The target is a GAF domain-containing protein with the sequence: MARPESDLLDAAESHLRVGSAADVADAITRAHLPDFRAVGWYGVPPAGWSVAIDAEYADQVIPAPLVRRFGPDRFWERWTRAECLCKLADLPMLAWWPVHGLDVPPDFAGVWRTLQLEPAEADEVRRLIVTIALAPTVARPSLAPSVQP

The starting minibinder has the sequence: GIREVMQAFLNIALELKEDLGPEEFAYWFAYHFSRLVHYVKKQKGISQKEAYNRIVEFLREKGEYEEFRDELELQEDLIDRGKFIVYGER

Predicted starting complex, target first:
């Protein structure tokens, strides 16, 4: 079954740009990296949908306090996914964690994709973990359980 | 409430400072702090500066302002100059 939000995510890589914060200032949304670079998302969401993006270097060391809280398995995939849901909810991870940890709530009304990228402009090949999430603007994730429509 | 989130911030900031070198600590501090400022701003309908002031008041109440003085003064300067960036936001 074709859906515009799923079609957008199937083409996700074509909507990403990696560069400085200035290079992606015109993006719909963006995620900052620790080396003052950013990943910009340019895929226009369907009407009535909101989009969030998050990115981390796959080889970034997981801070010990985060390993203690959530374990190391597929950490940056789980982290970037949770960050996207937090951005859609307009909540900090610190408010999100006690309720959901790094999990997707079972009643999440949206869709998400995690990609691995090797930025073409980098002299050193460092793989990025990038998650993009889309949700109906009226059904953003929250800290409270909800019944799906 | 916002006090529970401020406490969670303090707890992880202390752990980050203990476990990380100065550059990694500065990054993760700014990451969590900027999201906390945004959250407090939104929850209370106040300015970035007033949100910053409330977080600092909380940290002083806990006896931990001096622990993070350098980082907090940098963030205050960025807020005052209109250069404060909320990590993960536009």

All structures and changes in binding described here are computed predictions, not measurements.

The first candidate carries V86Y, in the loop at the binder's C-terminal end, where valine has no lasting contact with the target. The modelled interaction gets stronger, and this design becomes the baseline, the best so far and the one on which new edits are made. Y86 has no steady partner either, but its neighbours gain some: binder E89 forms a salt bridge with target R30 and a hydrogen bond with target H32, and the backbone of binder R90 bonds to target T29. The tyrosine may act indirectly, by influencing how the tail lies.

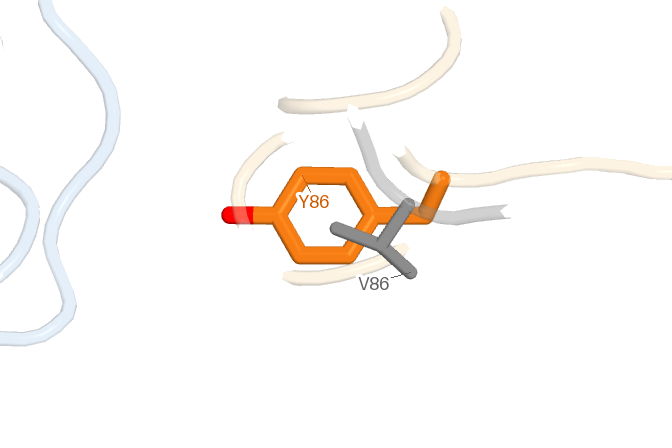
V86Y, with the old side chain gray and the new one orange; target residues, blue in other close-ups, are too distant to appear. Throughout, dashed lines are the polar contacts of just the one model drawn; the text follows the consensus of the predictions, so the two can differ.

Y39K+R90S replaces a tyrosine in the binder's second helix that rests on target L91 and P92, and the terminal arginine, which touches target T29 and K87 and lies near the like-charged R140. The modelled interaction becomes much weaker, and the baseline stays. No reliable bound arrangement emerges, so new contacts cannot be read and neither edit can be singled out.

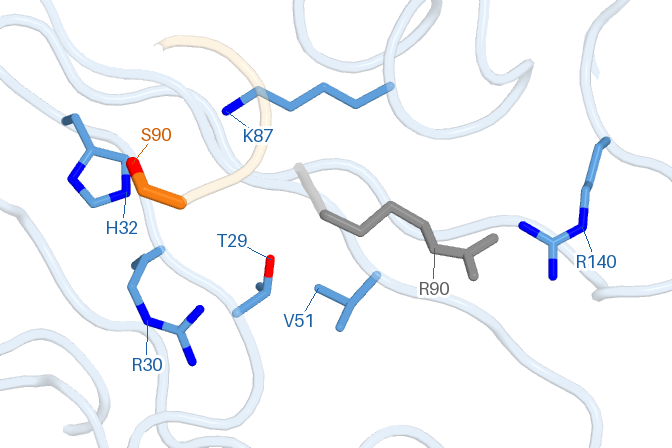
R90S, overlaid on the earlier design's pose beside target T29, R30, K87 and R140.

In I12F+R35Q, the first helix gives up an isoleucine lying against target R69 and W97, and the second an arginine that pairs with target E83 and touches P92. The result is a stronger modelled interaction, and both edits enter the baseline. F12 keeps the old partners and also reaches target P65, L66 and L94. Q35, still against P92, hydrogen-bonds to target E83 and the backbone of M93, while binder Y31 gains a hydrogen bond to target W79. The ring plausibly fills a largely nonpolar patch, and the amide may fit its polar edge, but this candidate cannot separate their contributions.

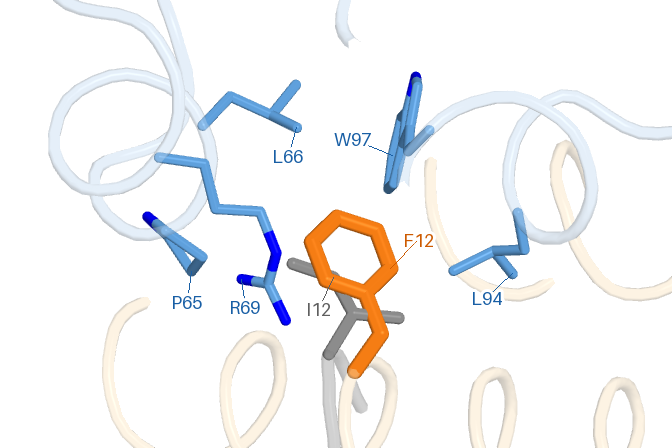
I12F among target P65, L66, R69, L94 and W97.

L16I+E89D alters a first-helix leucine touching target P65 and the tail glutamate that engages target R30 and H32. The modelled interaction weakens, and neither edit is kept. I16 still meets P65, but binder F12 loses that proline and binder D19 loses target A64. D89 keeps the bond to H32 and touches target A31, without the R30 salt bridge. The shorter acid may lack reach, and isoleucine's branching near the backbone may disturb its neighbours.

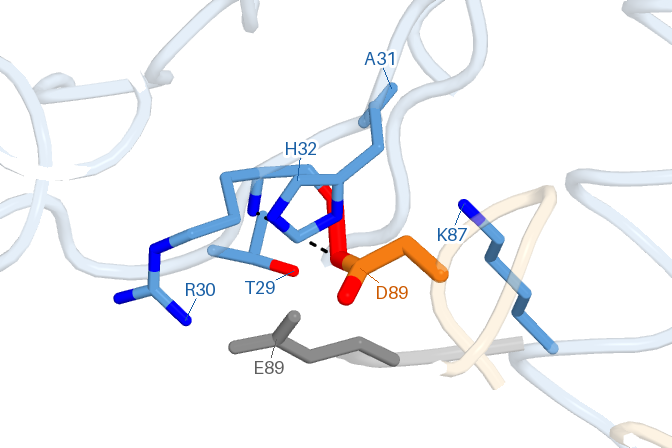
E89D beside target R30, A31 and H32.

Y39F+K42R makes conservative edits in the second helix, where Y39 leans on target P92 and K42 both lies against target D90 and pairs with its charge. The modelled interaction is essentially unchanged, so the baseline stands. F39 retains the proline contact and R42 the salt bridge, which suggests that the tyrosine hydroxyl is dispensable and that either positive side chain can serve.

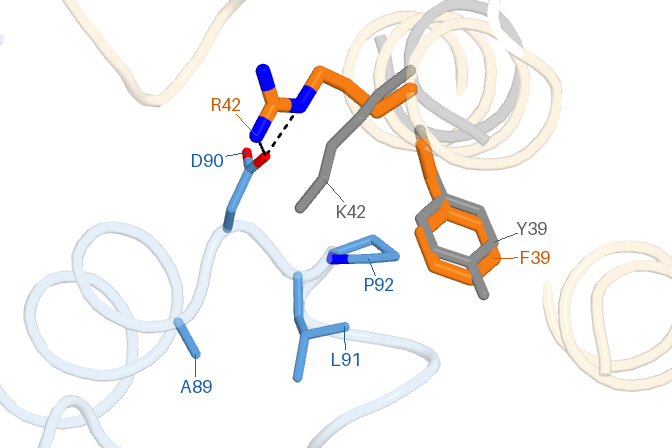
Y39F+K42R with target A89, D90, L91 and P92.

D19E+Q35R lengthens a first-helix acid that touches target A64 and P65 and pairs with R68, and restores arginine where glutamine bonds to target E83 and the M93 backbone. This candidate has a weaker modelled interaction and is set aside. E19 preserves the aspartate's contacts. R35 forms a salt bridge with E83 and bonds to the backbone of target L91, while binder Y31 loses its hold on target W79. A new ion pair may not repay the disturbance to a neighbouring ring.

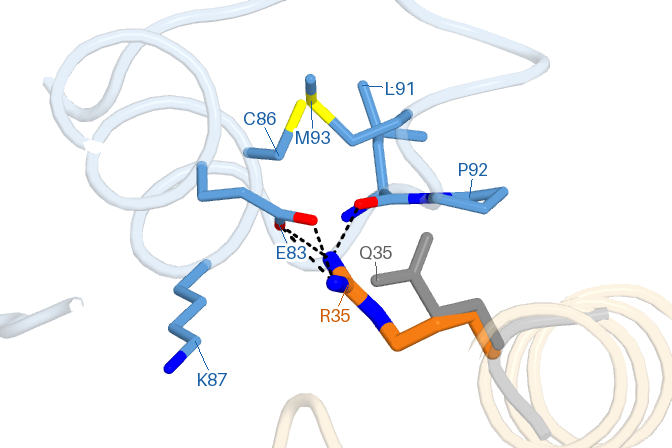
Q35R near target E83, L91, P92 and M93.

S47N changes a binder loop residue that has no persistent contact with the target. The modelled interaction stays about the same, and the baseline keeps serine. Asparagine finds no partner either, as might be expected of a mild polar exchange outside the interface.

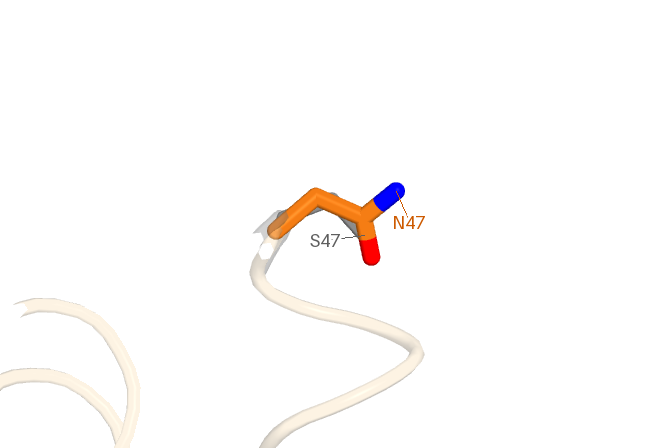
S47N, with no target residue near enough to draw.

W28Y+G88W removes a second-helix tryptophan lying against target P63, W76 and W79, and places one in the tail, where glycine only grazes target K87. The modelled interaction gets weaker, and both edits are dropped. W88 reaches target C86, K87, L91 and P92, but Y28 holds only P63. Binder Y31 also parts from target W79, and binder Q35 loses its bond to target E83. Added packing in the tail apparently fails to offset the losses along the helix, although either edit could cause them.

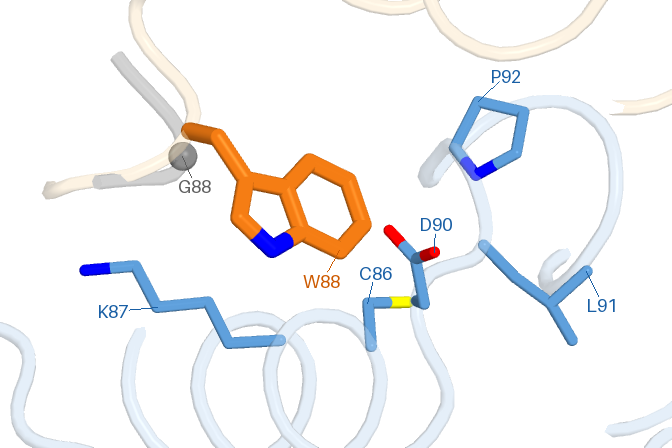
G88W with target C86, K87, L91 and P92.

D19E is next tried alone, at the aspartate facing target A64, P65 and R68. There is no appreciable change in the modelled interaction, and D19 stays. Glutamate keeps P65 and the R68 salt bridge, though not A64, and binder R90 picks up a salt bridge with target D90. Either acid seems acceptable, which points to Q35R as the likely liability in the earlier D19E+Q35R.

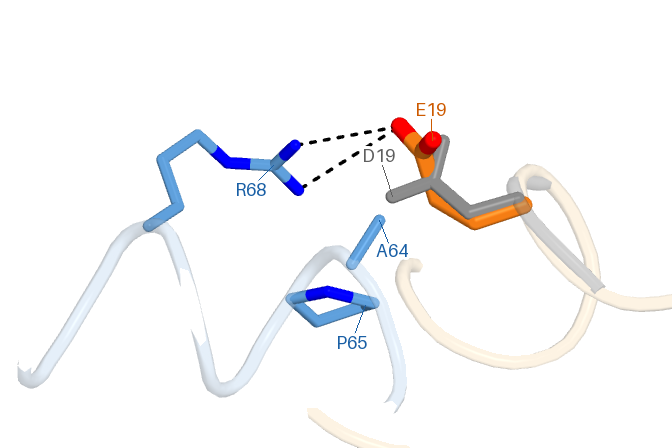
D19E facing target A64, P65 and R68.

H32F+R90M replaces the binder's second-helix histidine, set against target W79, L94 and W97, and its terminal arginine, which now only brushes target T29, R30 and K87. The modelled interaction strengthens, and the pair joins the baseline. F32 has the same partners as the histidine, M90 settles against target A52, K87 and L88, and binder I85 gains contact with target H32. A few contacts lapse, including that of binder W28 with target W79. Both edits put nonpolar side chains against largely nonpolar surfaces, a plausible benefit that cannot be assigned to either alone.

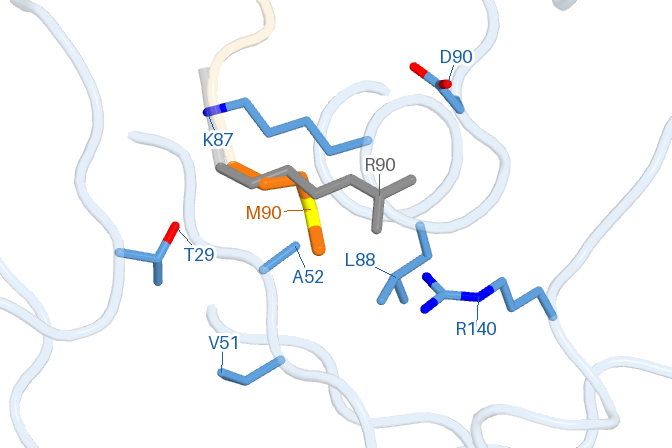
R90M near target V51, A52, K87 and L88.

Y39I puts a branched aliphatic side chain in place of the ring resting on target P92. A weaker modelled interaction follows, so tyrosine remains. I39 still touches the proline, but binder F9 and F12 lose target L94, and binder Y31 loses its bond to target W79, even as binder W28 and Q35 gain contacts. Since phenylalanine was tolerated here, a flat ring may seat the helix in a way that isoleucine cannot.

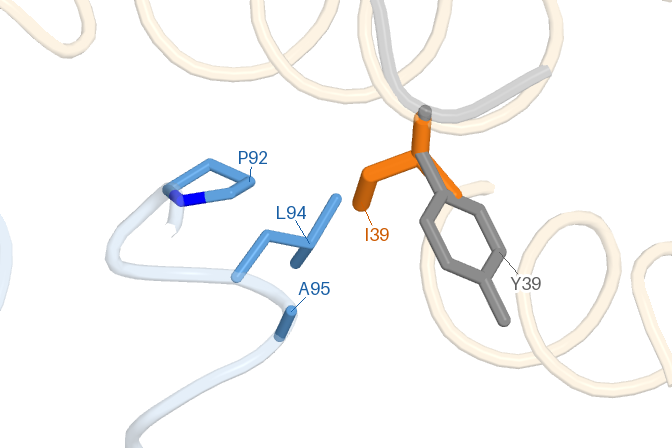
Y39I near target P92, L94 and A95, with the old binder overlaid on the new pose.

E15W exchanges a first-helix glutamate that touches target P65 and forms salt bridges with R68 and R69. The modelled interaction is far weaker, and the edit is discarded. Tryptophan keeps only the proline contact, and binder F12 loses target R69. The likely reason is that these adjacent arginines favor a negative partner, for which extra nonpolar area is no substitute.

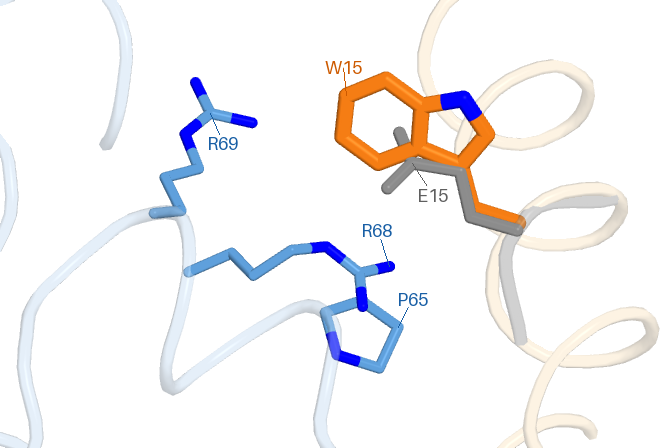
E15W beside target P65, R68 and R69.

One position along, L16Y enlarges the leucine that sits on target P65. The modelled interaction weakens sharply, leaving the baseline as it is. Y16 spreads over target P63, P65 and L66, but its neighbours suffer: binder F12 loses P65, E15 loses its salt bridge with target R69, and D19 loses target A64. Isoleucine was accompanied by similar losses at F12 and D19, so leucine's shape may be what lets the surrounding side chains fit.

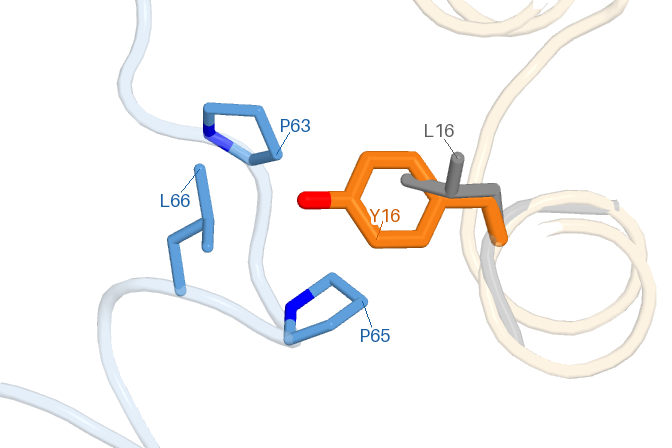
L16Y against target P63, P65 and L66.

W28F trims the second-helix tryptophan that now contacts target P63 and W76. The outcome is a much weaker modelled interaction, and tryptophan is retained. Like tyrosine before it, phenylalanine reaches only P63. Binder Y31 loses its bond to target W79, and binder E89 its links to target R30 and H32. The larger indole seems necessary to span this site, and may steady contacts well beyond it.

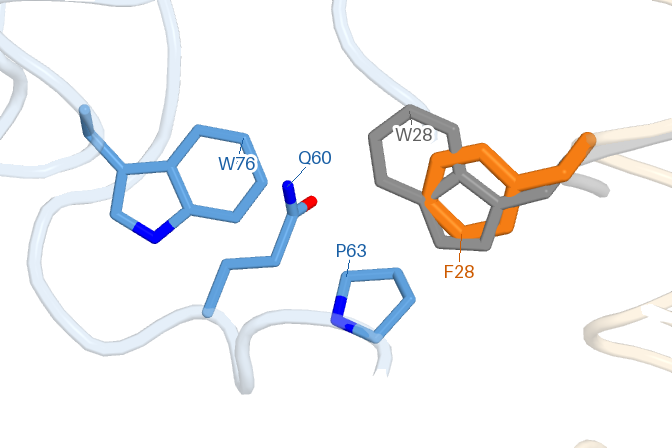
W28F with target Q60, P63 and W76.

F12S+L20F shrinks the first-helix ring that meets target P65, L66, R69, L94 and W97, and enlarges a loop leucine touching target P63. The modelled interaction gets weaker, and the pair is not carried forward. The binder shifts on the target: S12 touches target L94 and bonds to its backbone, while F20 covers target P63, P65 and L66. Binder E15 and L16 leave P65, and E15 loses its salt bridge with target R68. A ring at position 20 probably cannot replace the anchoring from position 12, although the shift blurs each edit's role.

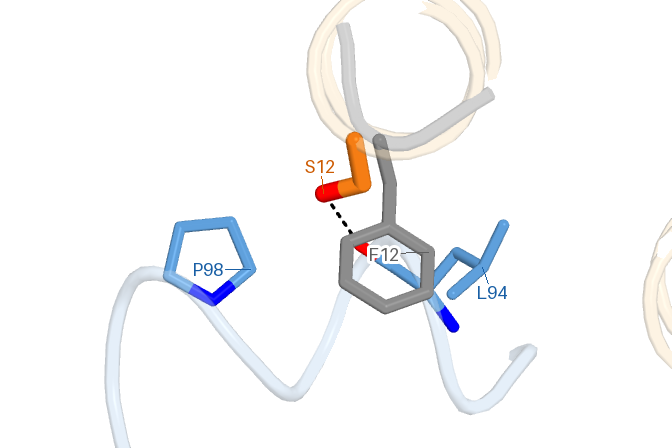
F12S near target L94 and P98, with the old binder superimposed on the new pose.

Y27L+M90E edits a second-helix tyrosine lying on target P34 and the methionine against target A52, K87 and L88. With these edits the modelled interaction is weaker, and the baseline holds. L27 has no stable partner, E90 merely skims target R30, and binder E89 loses its links to target R30 and H32. Leucine may be too short to reach the proline, and a carboxylate is probably ill suited to the methionine's nonpolar patch.

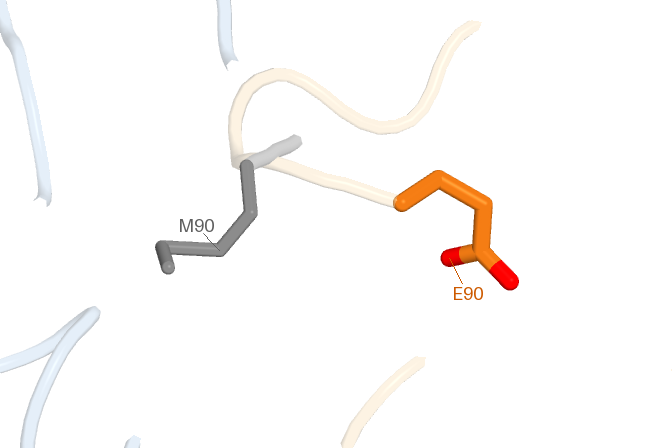
M90E, with the old binder overlaid on the new pose and no target residue close enough to show.

F32H+Y86V returns two binder positions to their starting residues: F32 lies against target W79, L94 and W97, while Y86 only grazes target H32 and D90. The modelled interaction weakens, so both aromatic residues stay. The histidine keeps the phenylalanine's partners and valine remains marginal, but binder E89 loses its backbone bond to target K87. The contacts explain little here, though the result agrees with the earlier predicted gains involving these positions.

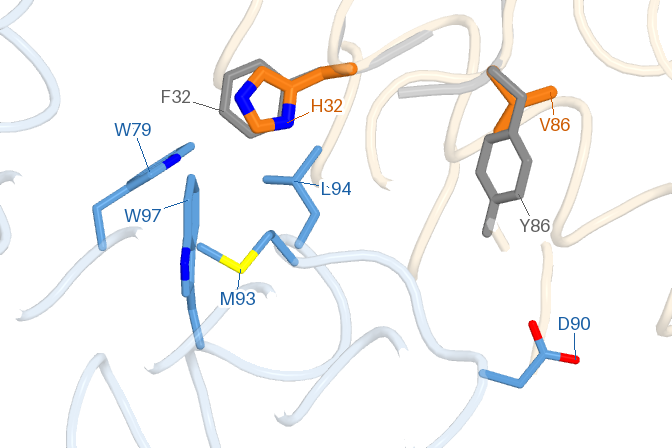
F32H+Y86V with target W79, D90, L94 and W97.

Q35Y+M90Y substitutes tyrosine for the glutamine that engages target E83, P92 and the M93 backbone, and for the methionine on target A52, K87 and L88. The modelled interaction comes out weaker, and neither edit is adopted. Y35 keeps E83 and P92 but lacks the backbone bond, and Y90 touches only K87. Hydrogen bonds from binder Y31 to target W79 and from binder E89 to target K87 also disappear. Rigid rings may fit these sites less well than flexible chains do.

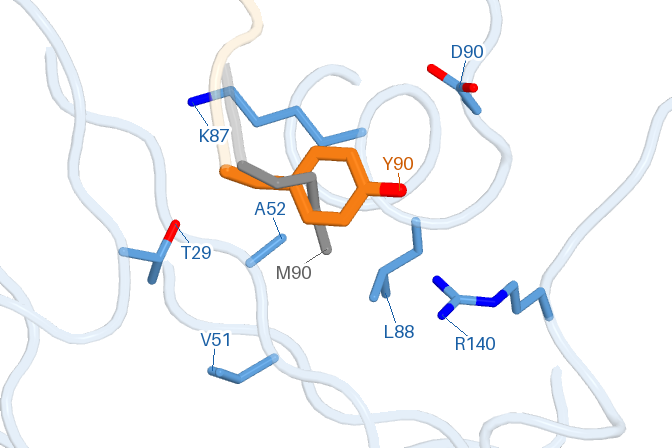
M90Y near target V51, A52, K87 and L88.

The best design overall carries I12F+H32F+R35Q+V86Y+R90M, and its modelled interaction is much stronger than that of the starting design, with a confidently predicted interface. Its sequence is: GIREVMQAFLNFALELKEDLGPEEFAYWFAYFFSQLVHYVKKQKGISQKEAYNRIVEFLREKGEYEEFRDELELQEDLIDRGKFIYYGEM

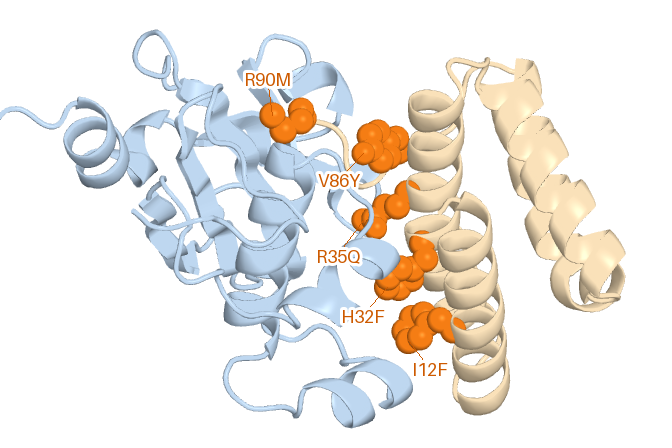
The final complex, with the target pale blue, the binder pale orange and the side chains that differ from the start as orange spheres.

The predictions favor a binder with an aromatic centre spread over two helices: F12 against target P65, L66, L94 and W97, F32 against target W79, L94 and W97, and a full tryptophan at position 28 to span target P63 and W76. The two phenylalanines were only changed alongside other edits, so their individual worth is less certain than that of W28. Beside them, binder Y31 and Q35 hydrogen-bond to target E83, and the bond from Y31 to target W79 is lost in many candidates predicted to be weaker.

Around this centre, the model prefers an acid at binder position 15 for target R68 and R69, leucine at 16 for target P65, and an aromatic ring at 39 for target P92. It accepts either acid at 19, and lysine or arginine at 42 opposite target D90. In the tail it favors tyrosine at 86 and, on the evidence of paired edits, glutamate at 89 to reach target R30 and a flexible nonpolar residue at 90 for target A52 and L88.

The predictions argue against trading the charge at 15 for bulk, shrinking the ring at 28, crowding position 16 or removing the ring at 39, and probably against arginine at 35. A larger side chain that touches more of the target is often a poor trade when its neighbours lose their own contacts.